# Nanobody design against a Bacillaceae phage head-tail connector protein

Target sequence: MALVEDVATIGQIDKLKYAEYLSVMVPLLLEFAEDKCNNKFDGVDENGNLEPPTGVKVFIAESIKHNLSAQGITSRSMGSVSYSYDTDLPEKIVKHLKPYKKLRW

Starting nanobody: QVQLQESGGGLVQAGGSLRLSCAASGTISRIYVMGWYRQAPGKERELVASIASNGITNYADSVKGRFTISRDNAKNTVYLQMNSLKPEDTAVYYCAVFLLERGPPVPLYLYWGQGTQVTVSS

Predicted complex (target, then binder):
């Protein structure tokens, strides 16, 4: 199952209603997790779909839920729209990444 | 400013194929996500497929296995290969790009193309 679908399932996020938001935020939050962990989550499933560890998927799903409920506001107008996202996430969400952190030198 | 140039639309018989292209140009920061949306008469615009710079894709359920999105980062161009086309695929197809810019909070700007008509006859 593709990563966006997995995240939407874990977070109970309506993937039709939030398709546009998910298409941007899932890859952004994966990059955030990789930077935070000093790690690469490039493992794939049997179909070649990107398959990060479950805890990373939970982190992404919880981060999206947090931003949607708190500050995931999108304005739309003819021709352009903008999104903003908050990278200052609650510790209870960020701690899902703890098992995947690698040391830096 | 970003300009989007779409091409590849047209009329095709059911079971046929089309390849859509969209090139982004102008003063471009970082193009993070490129994708295709479509709108049929009387319906809301829906995601067809998207691809992020790190390779993550998202497909609508209705096109999985039939459509393939790809991108050429050197040309800032996204492609949609549409195979096994059905009459229900008839719509105006819009190219969309999300630009990632600097600043807190990190702003993302969405730009749309003008749209290209795809018509699938039965």
């Amino acid at each position: 199952m593709a990563l966006v679908e997995d995240v939407a399932t874990i977070g109970q996020i309506d993937k039709l209603k939030y398709a546009e938001y998910l298409s941007v935020m899932v890859p952004l939050l994966l990059e955030f997790a990789e930077d935070k962990c000093n790690n690469k989550f490039d493992g794939v499933d049997e179909n070649g779909n990107l398959e990060p560890p479950t805890g990373v998927k939970v982190f992404i799903a919880e981060s999206i839920k947090h931003n949607l409920s708190a500050q995931g506001i999108t304005s739309r107008s003819m021709g352009s729209v903008s999104y903003s996202y908050d990278t200052d996430l609650p510790e209870k969400i960020v701690k899902h990444l703890k098992p995947y952190k690698k040391l830096r030198w | 400013q970003v300009q989007l140039q779409e091409s590849g639309g047209g009329l095709v018989q059911a079971g046929g194929s089309l390849r859509l292209s969209c090139a982004a140009s102008g003063t471009i920061s970082r193009i993070y996500v490129m994708g295709w949306y479509r709108q049929a008469p009387g319906k809301e615009r829906e995601l067809v497929a998207s691809i992020a710079s790190n390779g993550i894709t998202n497909y609508a359920d209705s096109v999985k296995g039939r459509f393939t999105i790809s991108r050429d980062n050197a040309k800032n161009t996204v492609y949609l290969q549409m195979n096994s086309l059905k009459p229900e695929d008839t719509a105006v197809y819009y190219c969309a790009v999300f630009l990632l810019e600097r600043g807190p909070p990190v702003p993302l700007y969405l730009y749309w193309g003008q749209g290209t008509q795809v018509t699938v006859s039965s």

## The site

The site on the connector protein combined a helical face, including E20, S23, V24, P27, L28 and E31, with a strand running from V81 to Y85. The nanobody met the helical face with all three CDRs and some framework residues, and laid CDR3 along the strand.

All structures and binding outcomes here were computed, and none is an experimental finding. Each round was compared with the parent, the best design up to that point. Substitutions are always in the nanobody, which is numbered sequentially rather than by an antibody scheme.

## CDR1 and CDR2 on the helical face

Round 1 compared N58Y with the parent: predicted binding was stronger. In CDR2, asparagine had rested against target V4, whereas tyrosine packed on A19 and S23. A broad ring probably covered these small helix residues better. Framework Y37 also gained a hydrogen bond to target E20, while CDR3 L108 lost touch with target L28. N58Y was carried forward.

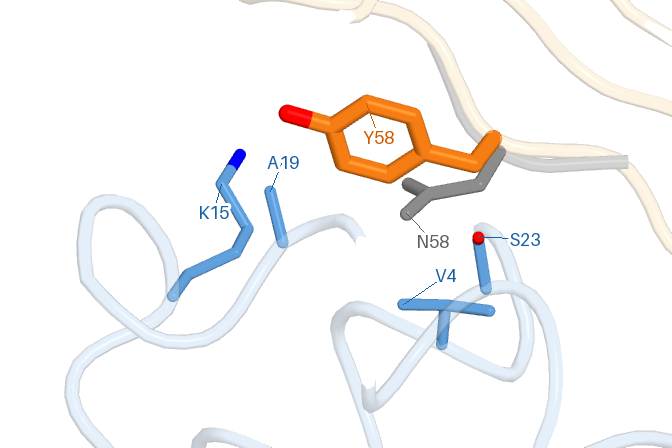
N58Y with target V4, K15, A19 and S23, showing the old side chain in gray, the new one in orange and target residues in blue. Here and below, any dashes link polar atoms that lie close in one sampled model; the text follows the consensus of the predictions, so the two can differ.

In round 2, V33M compromised predicted affinity. The CDR1 valine had packed on target V24, but methionine only grazed S23, V24 and P27. Neighboring Y32 shifted its backbone hydrogen bond from target P27 to V24, and also packed there. The compact valine seemed to fit better than a long, flexible chain, and it stayed.

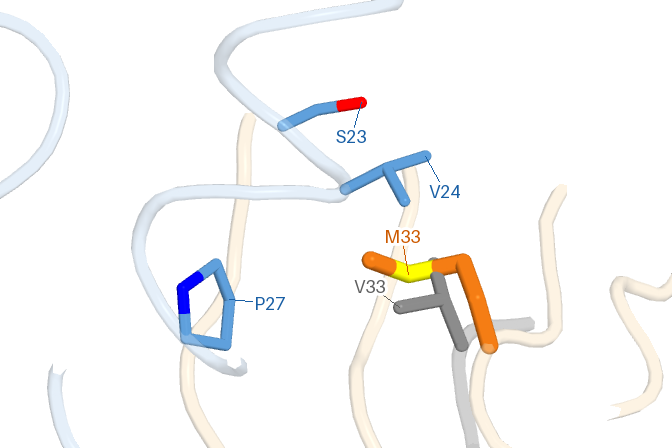
V33M with target S23, V24 and P27.

Against the parent, round 3's I56V variant won on predicted affinity. Isoleucine in CDR2 had contacted target L3, P27, L30 and L50, and valine kept only P27 in this model. Fewer contacts do not explain a gain, though the smaller side chain may have eased crowding. I56V joined the parent.

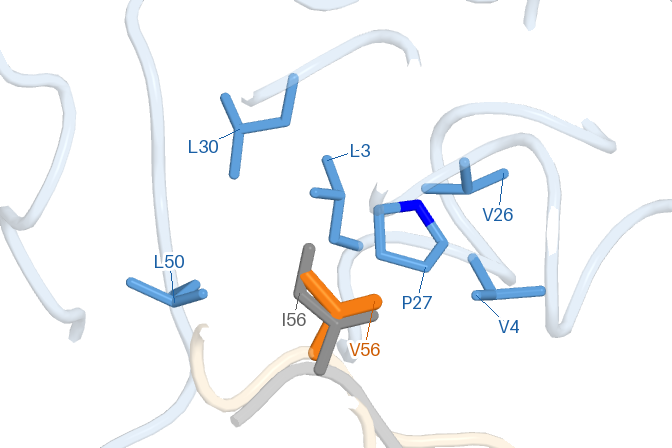
I56V with target L3, V4, V26, P27, L30 and L50.

## CDR1 and CDR3 around target E31 and the strand

Round 4 set R30S+P107I against the parent, and modelled binding was equivalent. Serine gave up the CDR1 arginine's salt bridge to target E31, but CDR3 R102 formed one instead, perhaps compensating. At CDR3 position 107, proline had packed on target Y21, V24 and Y83, whereas isoleucine lay against S82. Nearby, L108 gained packing on target Y83 and P105 lost it on Y85. Neither substitution was kept.

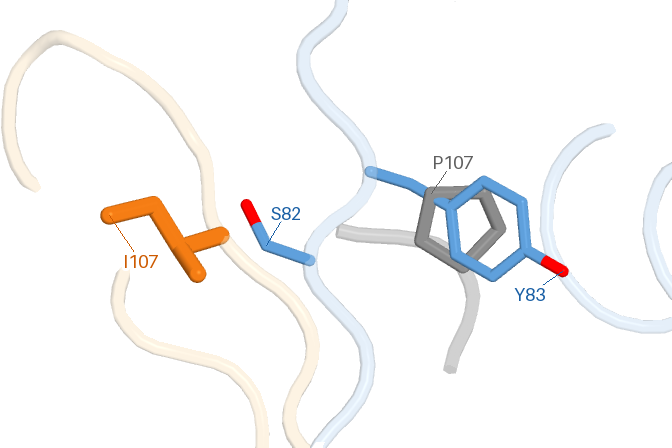
P107I with target S82 and Y83, the old binder laid onto the new pose.

Y32W+P107S, in round 5, improved predicted affinity. The CDR1 tyrosine had packed on target P27 and L28 and hydrogen-bonded to E31 and the P27 backbone. Tryptophan packed on all three and bonded to the V24 backbone instead, its larger ring plausibly covering more of the helix. Serine at 107 lost the proline's packing and only brushed target Y83 and S84. R102 again bridged to target E31, and P105 again left Y85. Neither substitution was tried alone, so the credit could not be divided, and both were carried forward.

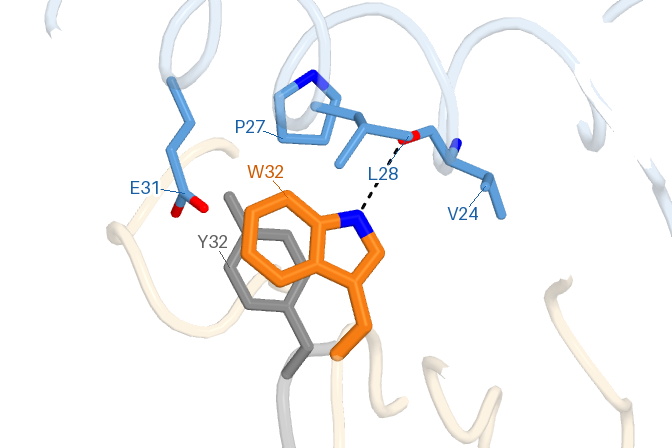
Y32W with target V24, P27, L28 and E31.

The R102H variant of round 6 tied with the parent on predicted affinity. Histidine, mostly uncharged at neutral pH, lost the CDR3 salt bridge to target E31 and made no lasting contact. That bridge appeared dispensable, possibly because the nanobody's R30 also paired with E31. R102 was retained.

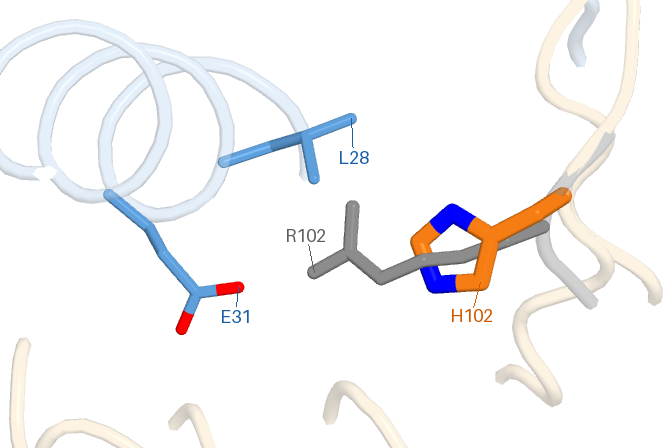
R102H with target L28 and E31.

Round 7 compared Y111D with the parent: predicted binding was equivalent. Neither residue at this CDR3 position held a steady contact with the target, which probably explains why an acid could replace a ring. The parent was unchanged.

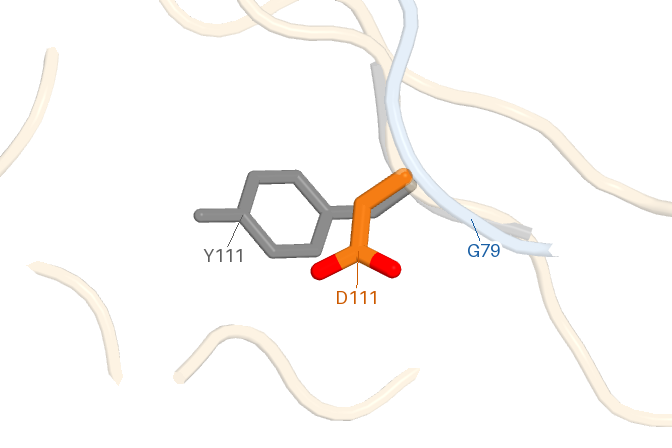
Y111D with target G79.

## Around target P27, S23 and V81

N54K compromised predicted affinity in round 8. The CDR2 asparagine had hydrogen-bonded to the backbone of target P27. Lysine instead packed on target L30 and formed a salt bridge with E34, while the nanobody's R30 lost its bridge to E31. An exposed ion pair was apparently a poor trade for a short, well-placed hydrogen bond, and N54 stayed.

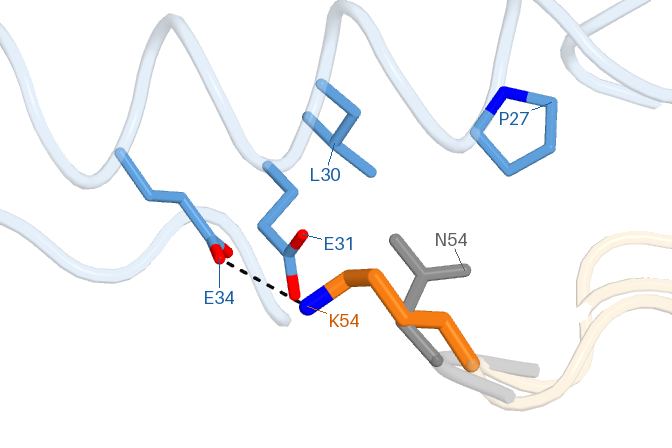
N54K with target P27, L30, E31 and E34.

In round 9, the W32S variant lost heavily to the parent on predicted affinity. Tryptophan's packing on target P27, L28 and E31 and its bond to the V24 backbone gave way to a faint contact with L28. Framework L47 also came off target A19. Serine was presumably far too small to cover this patch, and W32 remained.

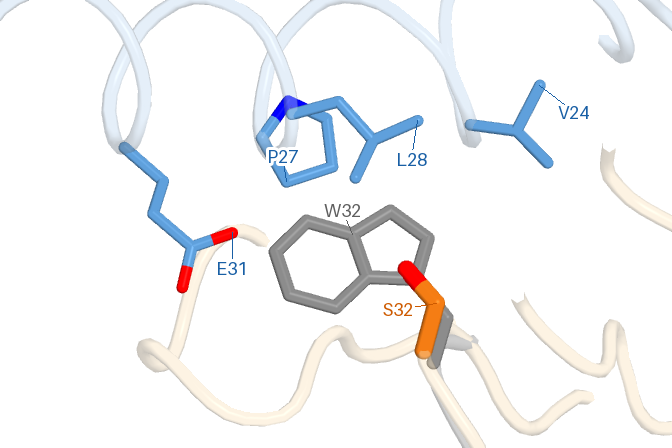
W32S with target V24, P27, L28 and E31.

Round 10 set S50G+L110Y against the parent: predicted binding was far weaker. In the parent, CDR2 S50 had only skimmed target S23, while CDR3 L110 packed on V81 and paired with its backbone. The variant could not be placed reliably, so its contacts were unknown. Tyrosine may have disrupted the strand pairing, or glycine may have loosened CDR2. Both were dropped.

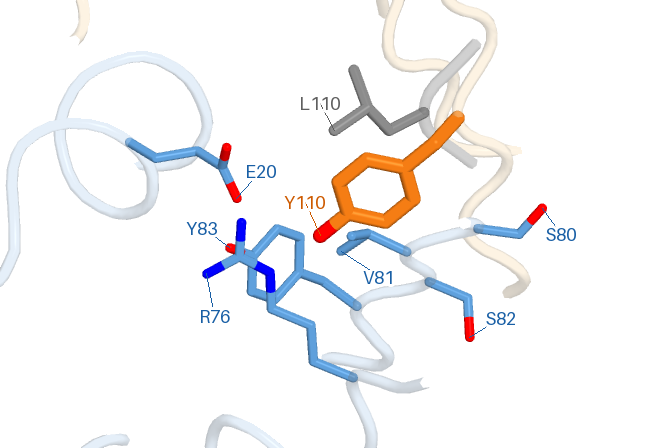
L110Y with target E20, R76 and S80 to Y83, the variant laid onto the parent's pose.

## The CDR3 strand and CDR2

V106H left predicted affinity unaltered in round 11. Histidine kept the CDR3 valine's backbone hydrogen bond with target Y85 and added packing on L28 and Y85, but the nanobody's R30 lost its bridge to E31. The changes may have offset each other, or simply mattered little. V106 stayed.

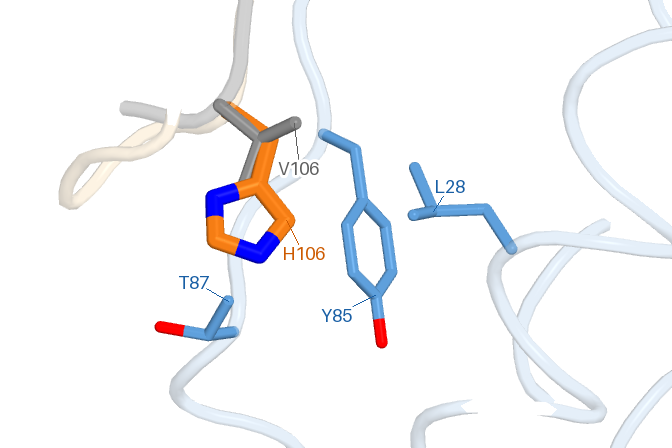
V106H with target L28, Y85 and T87.

Round 12's S50N+Y109F variant tied with the parent on modelled affinity. Asparagine turned a glancing CDR2 contact with target S23 into a hydrogen bond, and framework L47 moved from target A19 to E20. In CDR3, phenylalanine packed on target S82 as tyrosine had, suggesting that the hydroxyl was unnecessary. The pair was not adopted.

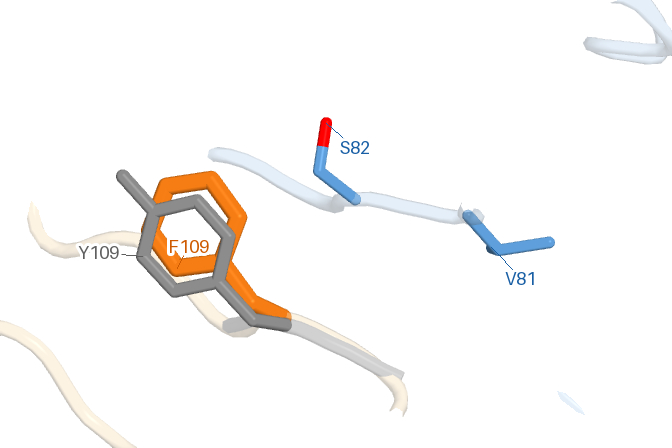
Y109F with target V81 and S82.

Round 13 compared V106I with the parent: predicted binding was equivalent. Isoleucine preserved the backbone bond with target Y85 and reached T87. As with histidine, extra side-chain contact brought no net gain, so the main chain probably mattered more here. The parent stood.

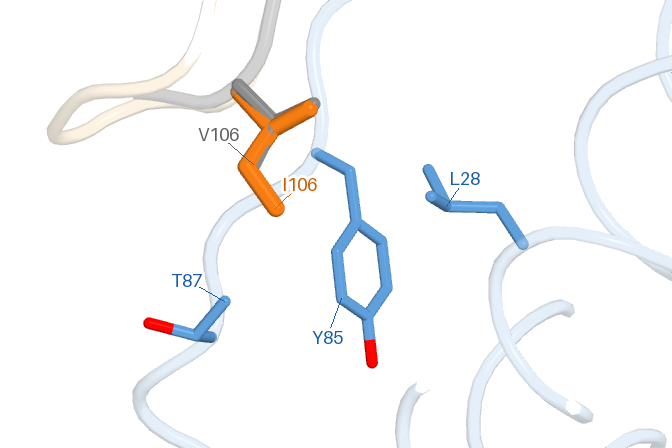
V106I with target L28, Y85 and T87.

For V106I+S107R in round 14, predicted affinity was unaltered. Isoleucine kept the backbone bond and packed on target Y85 and T87. Arginine, like serine, scarcely reached target Y83 and S84. Since V106I alone had also tied, the added charge appeared to contribute little. Neither was kept.

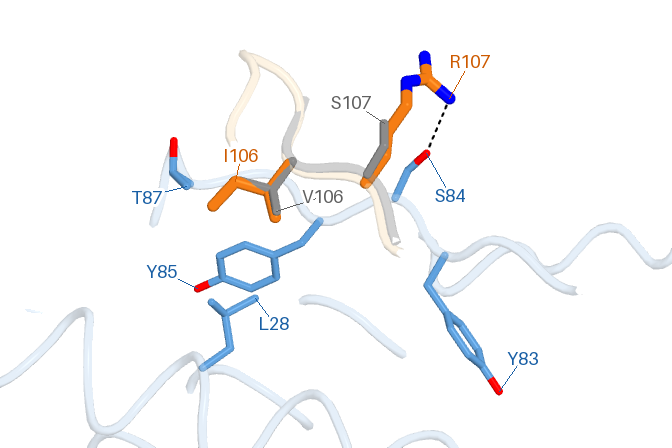
V106I+S107R with target L28, Y83, S84, Y85 and T87.

Against the parent, round 15's N54F variant lost by a wide margin on predicted affinity. Phenylalanine could not reproduce the CDR2 hydrogen bond to the target P27 backbone and made only marginal contact there. New packing of V106 on target Y85 did not make up for it. Both replacements of N54 had lost this bond and fared worse, which suggested that it mattered. N54 remained.

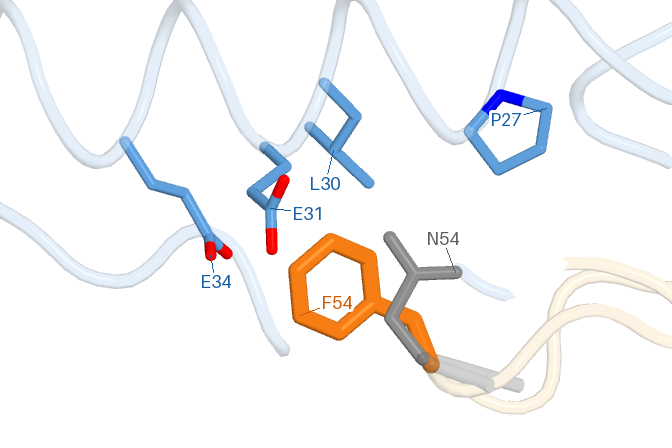
N54F with target P27, L30, E31 and E34.

Round 16 compared L108M with the parent: modelled binding was equivalent. Methionine kept the CDR3 leucine's packing on target V24 and its backbone bond with Y83, and added contact with L28. Either hydrophobic chain seemed adequate, and L108 stayed.

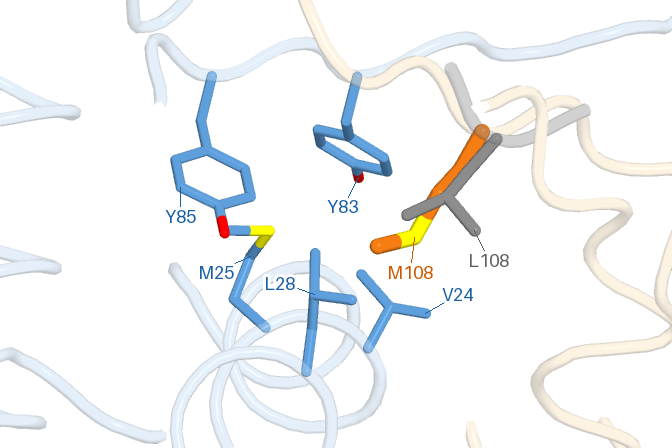
L108M with target V24, M25, L28, Y83 and Y85.

## The final design

The best design was the round 5 variant, carrying Y32W+I56V+N58Y+P107S. It was predicted to bind far better than the starting nanobody, with a confidently modelled interface.

Final sequence: QVQLQESGGGLVQAGGSLRLSCAASGTISRIWVMGWYRQAPGKERELVASIASNGVTYYADSVKGRFTISRDNAKNTVYLQMNSLKPEDTAVYYCAVFLLERGPPVSLYLYWGQGTQVTVSS

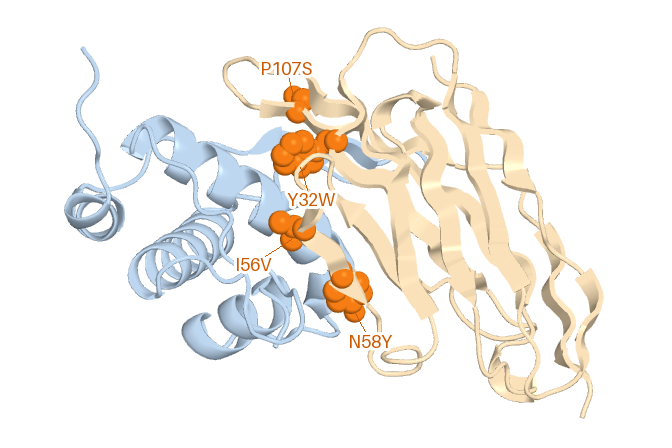
The final complex, with the target in pale blue, the nanobody in pale orange and side chains that differ from the start as orange spheres.

## What the target wants from a binder

On the helical face, the predictions favored a large aromatic at nanobody position 32 over target P27, L28 and E31, and tyrosine at 58 over A19 and S23. They preferred compact valines at 33 and 56, and asparagine at 54 to bond with the target P27 backbone.

Along the strand, the favored design paired the backbones of nanobody residues 106, 108 and 110 with target Y85, Y83 and V81, with hydrophobic side chains at 108 and 110. Positions 102, 106, 107 and 111 tolerated varied chemistry, and no single salt bridge to target E31 appeared essential.

The predictions argued against serine at 32, methionine at 33, lysine or phenylalanine at 54, and the S50G+L110Y combination. Extra contacts alone were a poor guide to predicted affinity.